Substitutions in a minibinder against a RelA/SpoT domain-containing protein

The target is a RelA/SpoT domain-containing protein from Clostridia.

Target sequence: MINKREFLKEYNITEQEFREAEMEWSELEAIYANYKEIEDKLRRLGKEFVNDYLYDIERAGIHSYRYRTKAAGHLIEKIIRKRREAKEKYAEINRDNYYKYNTDLIGIRVLFLYREDWVHFHHYITTVFENNPDCYVVDRLHDFDEDITHNYIAERPKVYKRSGDSRIYDENLIEIKAGGIYRSLHYIIKYKGYYVEIQGRTLFEEGWSEVDHDIVYPYFQDDAMLKDFSTLLNRLSGMADEMSSYFRRMKMEREAERFLKED

Starting binder sequence: SFDLGWNEEDDDEFLEMFYDKLSSPEFKDELREEFGDDFADRYGSEEWAQLAVDAIRENRPKTLKEMFLVLLSLA

This is the structural model for those sequences.
Amino acid sequence: MINKREFLKEYNITEQEFREAEMEWSELEAIYANYKEIEDKLRRLGKEFVNDYLYDIERAGIHSYRYRTKAAGHLIEKIIRKRREAKEKYAEINRDNYYKYNTDLIGIRVLFLYREDWVHFHHYITTVFENNPDCYVVDRLHDFDEDITHNYIAERPKVYKRSGDSRIYDENLIEIKAGGIYRSLHYIIKYKGYYVEIQGRTLFEEGWSEVDHDIVYPYFQDDAMLKDFSTLLNRLSGMADEMSSYFRRMKMEREAERFLKED
Amino acid sequence: SFDLGWNEEDDDEFLEMFYDKLSSPEFKDELREEFGDDFADRYGSEEWAQLAVDAIRENRPKTLKEMFLVLLSLA
Repeated sequence: MINKREFLKEYNITEQEFREAEMEWSELEAIYANYKEIEDKLRRLGKEFVNDYLYDIERAGIHSYRYRTKAAGHLIEKIIRKRREAKEKYAEINRDNYYKYNTDLIGIRVLFLYREDWVHFHHYITTVFENNPDCYVVDRLHDFDEDITHNYIAERPKVYKRSGDSRIYDENLIEIKAGGIYRSLHYIIKYKGYYVEIQGRTLFEEGWSEVDHDIVYPYFQDDAMLKDFSTLLNRLSGMADEMSSYFRRMKMEREAERFLKED
Repeated sequence: SFDLGWNEEDDDEFLEMFYDKLSSPEFKDELREEFGDDFADRYGSEEWAQLAVDAIRENRPKTLKEMFLVLLSLA
């Protein structure tokens, strides 16, 4: 059970903003209670997905991965926000169907040393899971398939590219969207009746993001100089990705030279 | 080394490239355009670039998060 007043205060939601969602608090409590009942199941499903498909990082074409499930409070905050922003789309959300509206209950990050390695992961994941536009049910909730044995890519794979990423991504393989200072590969998999969201980032982007989200934003968000410095650190993460691309080419050239010498 | 699959020699080479970009006139001009003269003079300087690389080498961060924490401490 969650107290309405305390929740709205914690998440900085005004009474007016809550009224705009046009949703009774009892409906949100029912969703919260159901989610608390299935959290352990979702955690186990995420772990199973990782063990079956990502544990062998060489086969998956990644450097490493991280896994988490969405916190119950964040789910409720998101539902309130989505009811305000897109009331018609979310008109029927309830305790029995909220998991079909929320693609991020099970979240996985796959991490790359080189931004160019995205293509190896892309080929892997689209080989392991059916990638067929007829299965893109994320925007067609009526078509959500109740068969828990039918697993597939549920949304067109996409990437939010950084302005310096020219010629990294292939528009024939992946939908390219502008990300500004944000870069992320994005896959949604329907897996055993639930969505798994996979976000792909470089190690450098993840390193900056952890510092910004864990330290700068929570504790120093009113410090203009530290926010500017954090923006500088974001630029440095992008610079590091460019340097790693160059370094990758150099390592490949050194390896090729060593091979020719030995022959 | 940073948990990147590189040996220490590769890590040092990467940091040398990092120094070169941080101390470049082009980077300083970008900082000046976005943040103004005082910020660019401080964080776009050769002195700060050397300080940043030296701090990374001295603290020997094991993860990229730790590397960015080292850099944040230089704000």

All structures and binding changes here are computational predictions, not experimental observations.

The first trial is W6L, which presumably makes the binder inferior in predicted binding to the starting design, our initial reference. Binder Trp6 sits in a loop, where it lies against the target's Leu113 and Phe247 and hydrogen bonds to its Tyr114. Leucine keeps only the Phe247 contact. A reasonable inference is that this spot suits a broad aromatic ring, and leucine, though hydrophobic, is too small to span it. Trp6 stays.

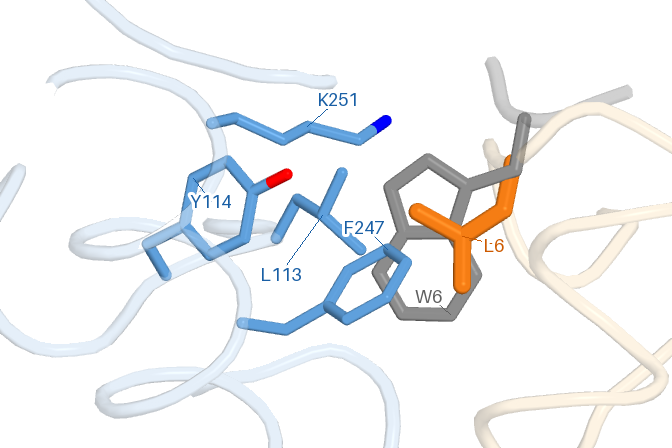
W6L, with the old side chain in gray, the new one in orange, and target residues Leu113, Tyr114, Phe247 and Lys251 in blue. Here and below, any dashes link polar atoms that lie close in one sampled model; the description keeps to bonds found in a majority of the models.

If you make K65E, predicted binding drops sharply. Lys65, in the binder's fifth helix, rests against target Glu210 and forms a salt bridge with target Asp214. Glutamate finds a different salt bridge, to the target's Arg66, and touches its Gly207, but it gives up Asp214 and puts a negative charge beside Glu210. Repulsion from this acidic patch probably outweighs the new pairing, and the reference is unchanged.

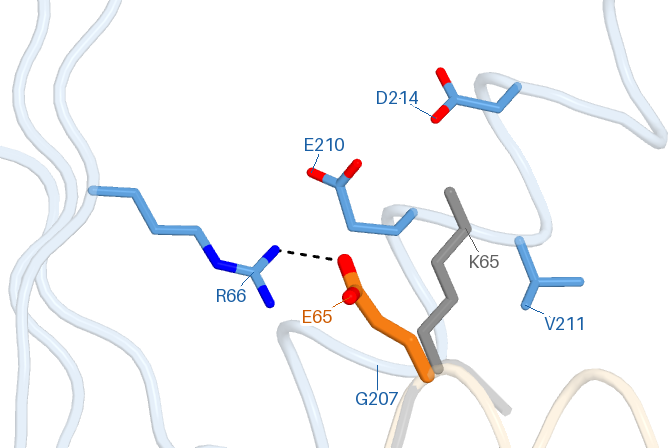
K65E with target residues Arg66, Gly207, Glu210 and Asp214.

D10E together with K62E is likely beneficial for modelled binding, relative to the reference. In the binder's first helix, Glu10 does what aspartate does, touching target Phe247 and pairing with target Lys251. Binder position 62 is in a loop and has no consistent target contact with either side chain. Longer reach at position 10 or the shift in overall charge could matter, but the contacts don't explain the gain. Both substitutions go into the reference.

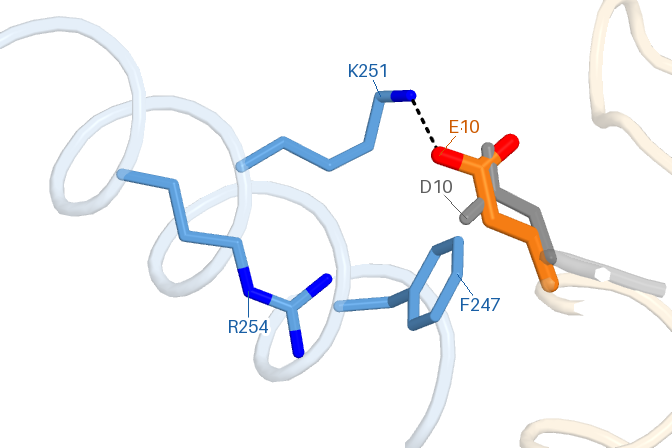
D10E with target residues Phe247, Lys251 and Arg254.

For the variant with F27L and Y43V, the computed verdict is strongly detrimental. Phe27, in the binder's second helix, covers the target's Leu232, Leu236 and Met239, whereas leucine here reaches only Met239. In the third helix, Val43 still meets target Phe229 and Leu232, though with a much smaller side chain than tyrosine. Binder Phe14 also loses contact with target Ser244. Removing both rings plausibly loosens the hydrophobic packing, but this trial cannot divide the blame. Neither is kept.

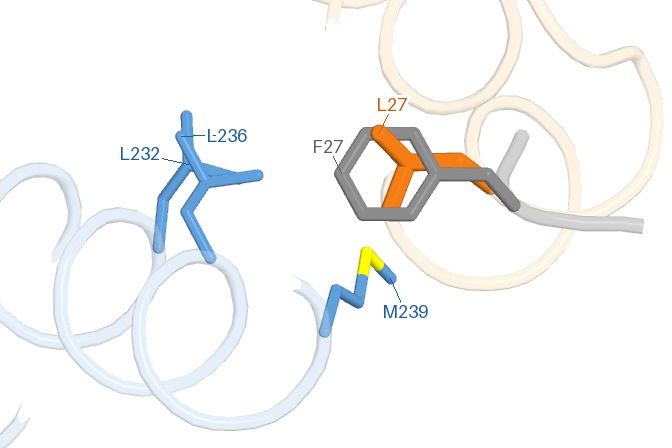
F27L with target residues Leu232, Leu236 and Met239.

With F27Y and F35Y, the direction of predicted binding is steeply downward. In the reference, binder Phe27 lies on the hydrophobic patch just described, and Phe35, in the same helix, lies against target Asp228 and Thr231. The variant cannot be placed on the target with confidence, so there are no reliable new contacts to read. Burying a hydroxyl without a hydrogen bond partner is costly, which might be the trouble at either site. Both phenylalanines stay.

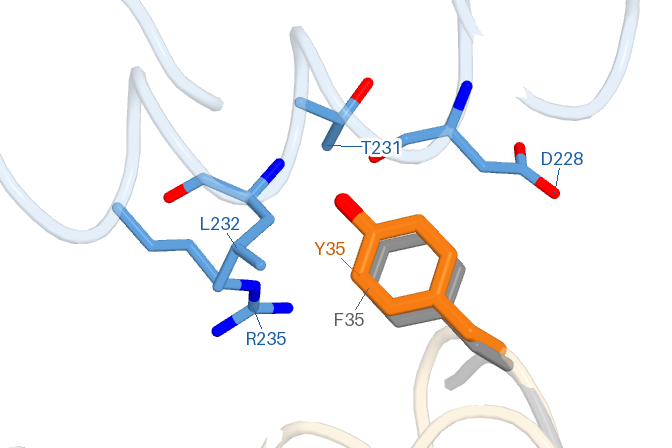
F35Y, with the variant laid onto the earlier design's pose, near target residues Asp228, Thr231, Leu232 and Arg235.

Here's the takeaway for W6F with L64V: predicted binding holds steady. Binder Phe6 lacks tryptophan's hydrogen bond to target Tyr114 but touches both Leu113 and Phe247. In the binder's fifth helix, Val64 keeps leucine's contacts with target Leu203 and Phe204 and adds Gly207, while binder Phe14 loses target Ser244. Set beside W6L, this suggests that the ring at position 6 matters more than the hydrogen bond, although valine could be masking a loss. The reference stands.

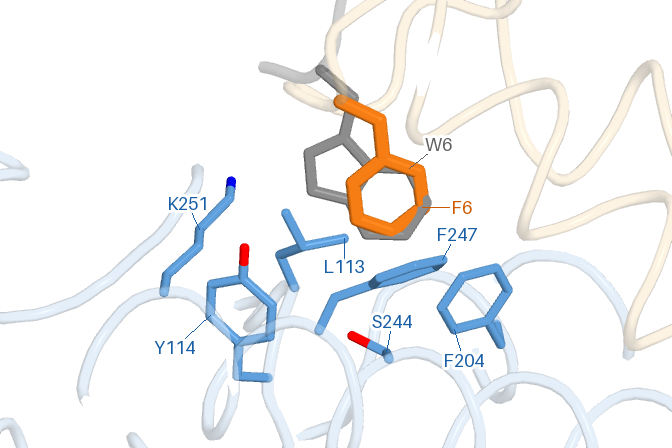
W6F with target residues Leu113, Tyr114, Ser244 and Phe247.

In terms of predicted binding, L64T presumably makes the binder superior to the reference. Threonine still sits against target Leu203 and Phe204, and it adds a hydrogen bond to the Leu203 backbone. Elsewhere, binder Met67 and Phe68 gain contact with target Phe204, and binder Phe39 with target Phe229. Threonine is shaped much like the valine just tried, so its hydroxyl is a plausible source of the gain, perhaps by seating the helix more snugly. L64T is carried forward.

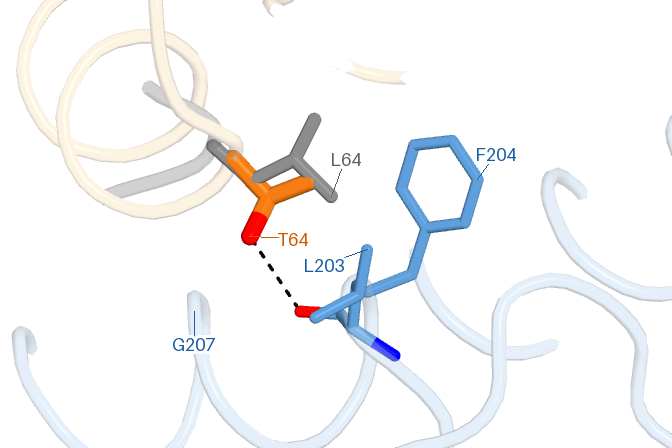
L64T with target residues Leu203, Phe204 and Gly207.

If you make L4R and F68R together, binding is expected to fall a long way. Binder Leu4, in a loop, touches the target's Leu113, Leu203 and Phe204. Binder Phe68, in the fifth helix, nestles among the target's Phe204, Gly207, Trp208, Val211, Leu233 and Ser237. With the arginines, no trustworthy bound arrangement emerges. Both put a charge into largely nonpolar surroundings, so either could be responsible, and both are dropped.

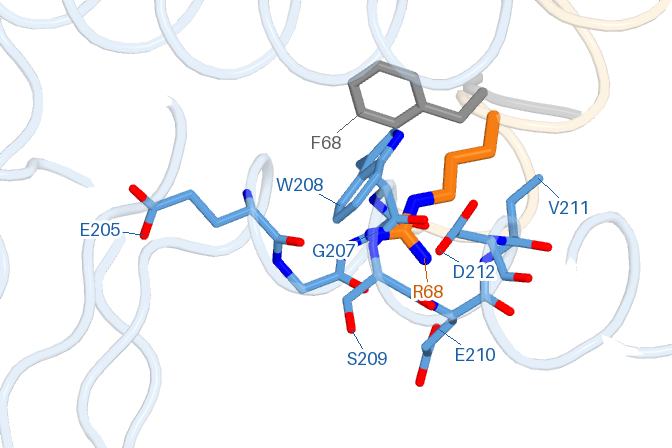
F68R, with the variant laid onto the earlier design's pose, near target residues Gly207, Trp208, Glu210 and Val211.

E13N with F27L is likely neutral for modelled binding. In the binder's first helix, Asn13 stays against target Phe247 but loses glutamate's salt bridge to Arg254. Binder Leu27 this time retains only target Leu232. Binder Phe18 and Lys21 also come away from target Met239, and Lys21 from Met243. Since F27L is tolerated here, the earlier large loss with Y43V probably owes more to the valine or to that combination. The reference does not change.

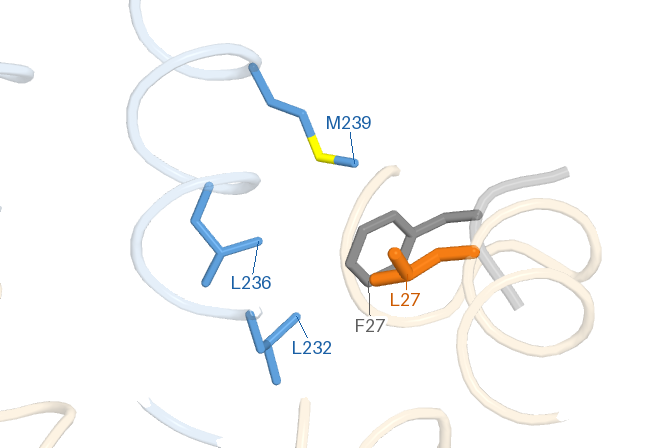
F27L beside target residues Leu232, Leu236 and Met239.

On D11E with K21N, the computed verdict is inconsequential. Both are in the binder's first helix, where position 11 makes no lasting target contact before or after. Lys21 lies along target Met239 and Met243, and the shorter asparagine reaches only Met239. The lysine has no salt bridge to the target to lose, which may be why it is easily replaced. Neither substitution is adopted.

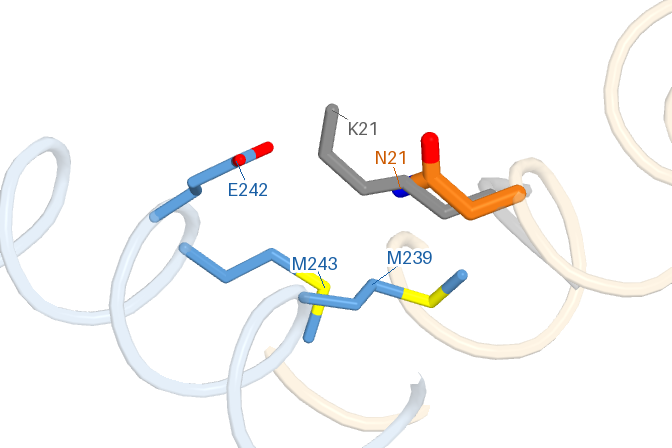
K21N with target residues Met239, Glu242 and Met243.

For L51E with M67F, predicted binding moves upward. Position 51, in the binder's fourth helix, has no steady contact with the target as leucine or glutamate. In the fifth helix, Phe67 meets target Phe204, as methionine does in the reference. A rigid ring may fit that aromatic neighbor better than a flexible chain, but neither substitution is tested alone, so the credit stays with the pair. Both join the reference.

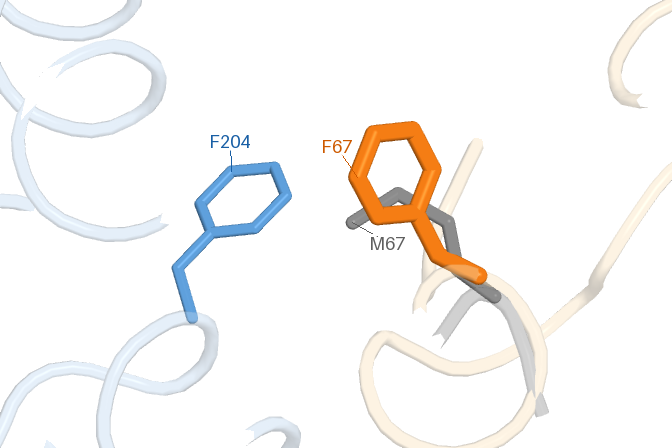
M67F with target residue Phe204.

The takeaway for L22V with L71V is that predicted binding deteriorates. Leu22, in the binder's first helix, sits against target Leu236 and Met239, which valine only grazes. In the fifth helix, Val71 keeps leucine's contact with target Leu233 and adds Phe229. Elsewhere, binder Glu10 loses a salt bridge to target Arg254, binder Phe18 loses target Met239, and binder Leu72 loses target Val216. Valine is shorter than leucine and less comfortable in a helix, and either property could contribute. Both leucines stay.

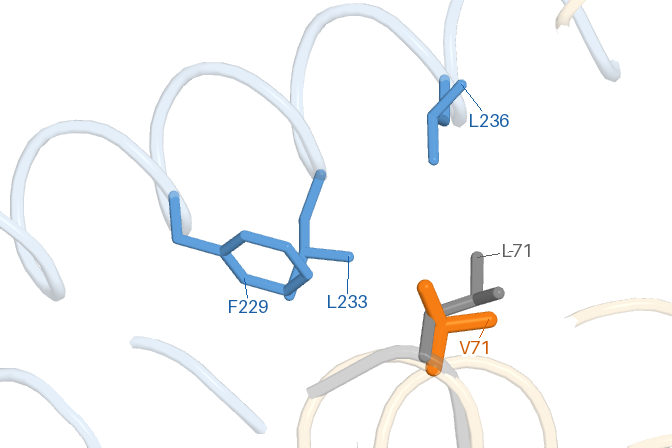
L71V with target residues Phe229, Leu233 and Leu236.

L22F presumably leaves the binder inferior to the reference in computed binding. Phenylalanine touches the same target residues as leucine, Leu236 and Met239, but binder Phe18 loses Met239 and binder Phe27 loses Leu236. Binder Glu10 also trades its salt bridge with target Arg254 for contact with Phe247. The bigger ring seems to crowd its neighbors off the target, so fit probably counts for more than bulk here. Leu22 is retained.

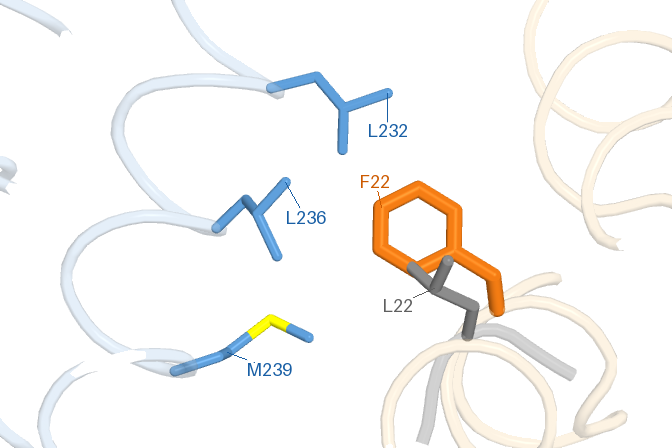
L22F with target residues Leu232, Leu236 and Met239.

If you make L4Y and K65R, predicted binding stays put. Binder Tyr4 keeps leucine's contacts with target Leu113, Leu203 and Phe204, adds Tyr114, and hydrogen bonds to the Leu113 backbone. Binder Arg65 preserves the salt bridge to target Asp214 and also pairs with Glu210, while binder Leu72 loses target Ile215. The new polar interactions may do little more than repay the cost of shedding water. The reference remains as it is.

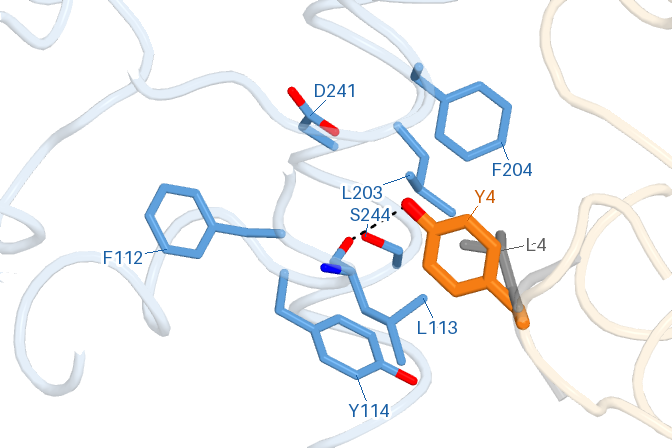
L4Y with target residues Leu113, Tyr114, Leu203 and Phe204.

Relative to the reference, L31I with F39M is expected to be neutral for binding. In the binder's second helix, Ile31 settles against target Leu232, which leucine only brushes, and binder Phe35 gains contact there too. In the third helix, Met39 keeps target Asp228 and Leu232 but lacks phenylalanine's contact with Phe229. Small gains and losses may cancel, and neither substitution is carried forward.

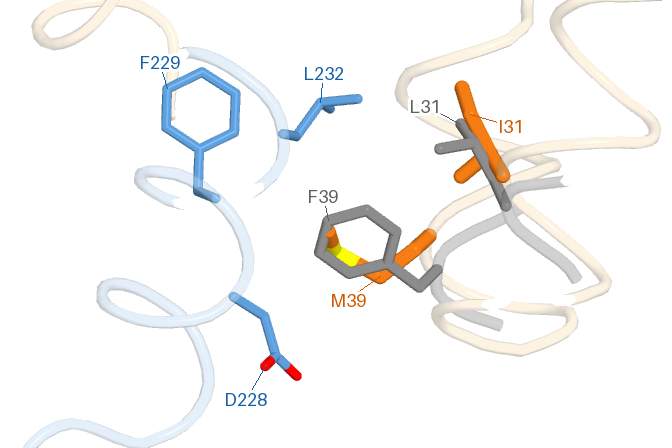
F39M and L31I with target residues Asp228, Phe229 and Leu232.

The predicted verdict on F18P with L22M is severely detrimental. Phe18, in the binder's first helix, spans target Leu236, Met239 and Met243, while proline touches only Met243. Binder Met22 keeps leucine's partners, Leu236 and Met239. Along the same helix, Glu10, Met17 and Lys21 lose the target's Arg254, Phe247 and Met243, respectively. Proline is the likelier culprit, since it removes the aromatic ring and interrupts helical hydrogen bonding, though it is not tested alone. Both are discarded.

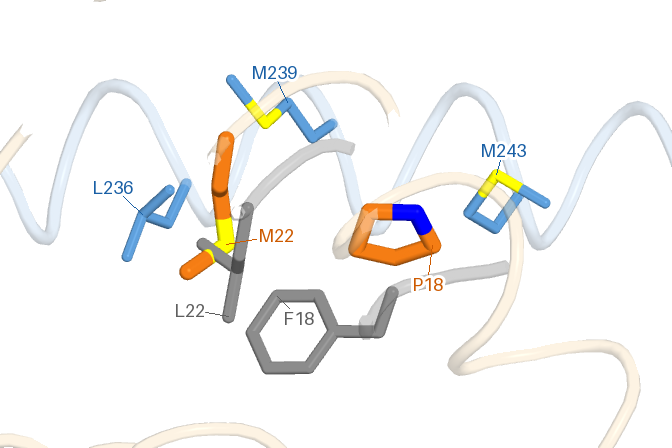
F18P and L22M with target residues Leu236, Met239 and Met243.

With K21Q and Y43F, modelled binding shows no real movement in either direction. Binder Gln21 lies along target Met239 and Met243 as lysine does, and binder Phe43 keeps tyrosine's contacts with target Phe229 and Leu232. This suggests that neither the charge at position 21 nor the hydroxyl at position 43 contributes much. The reference is kept.

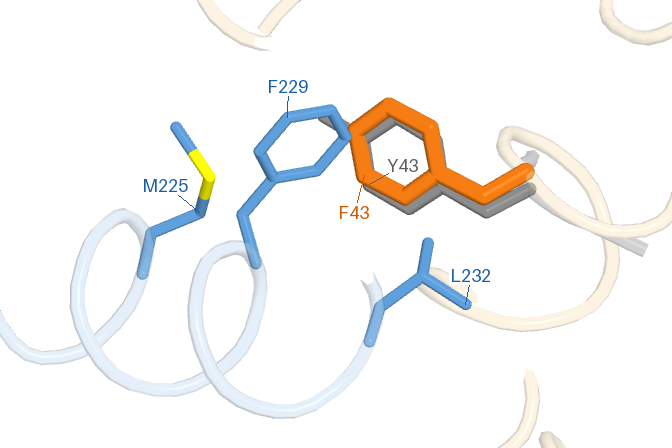
Y43F with target residues Met225, Phe229 and Leu232.

The best design overall carries D10E, L51E, K62E, L64T and M67F. It is predicted to bind far better than the starting design, with a confidently modelled interface.

Final binder sequence: SFDLGWNEEEDDEFLEMFYDKLSSPEFKDELREEFGDDFADRYGSEEWAQEAVDAIRENRPETTKEFFLVLLSLA

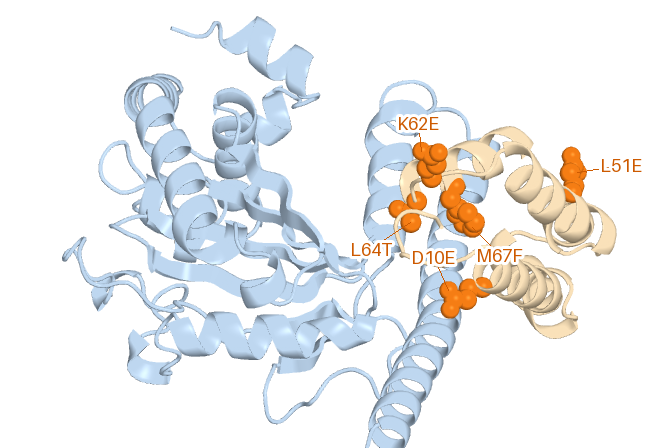
The whole final complex, with the target in pale blue, the binder in pale orange, and side chains that differ from the start as orange spheres.

For this target, the predictions favor a broad hydrophobic face rich in aromatic rings. Binder Phe14, Phe18, Leu22 and Phe27 cover the target's helical surface from Leu232 to Phe247, with leucine the preferred size at position 22. Binder Phe39, Trp48 and a ring at position 43, either tyrosine or phenylalanine, gather around target Phe229. In the binder's fifth helix, Phe67, Phe68, Leu71 and Leu72 cover the patch that includes target Phe204, Trp208, Ile215 and Leu233.

Around that core, the predictions favor an aromatic residue at binder position 6, threonine at 64 to reach the target's Leu203 backbone, and a positive charge at 65 facing its Glu210 and Asp214. Binder Glu10 pairs with target Lys251 and Arg254, and binder Glu30 and Glu34, never varied, pair with target Arg235. Binder positions 13, 21, 31 and 39 appear more forgiving. The predictions argue against a negative charge at 65, leucine at 6 and phenylalanine at 22. On the less direct evidence of paired substitutions, they also argue against proline in the first helix, shrinking core side chains to valine, and putting arginines or extra tyrosine hydroxyls into the hydrophobic core of the interface.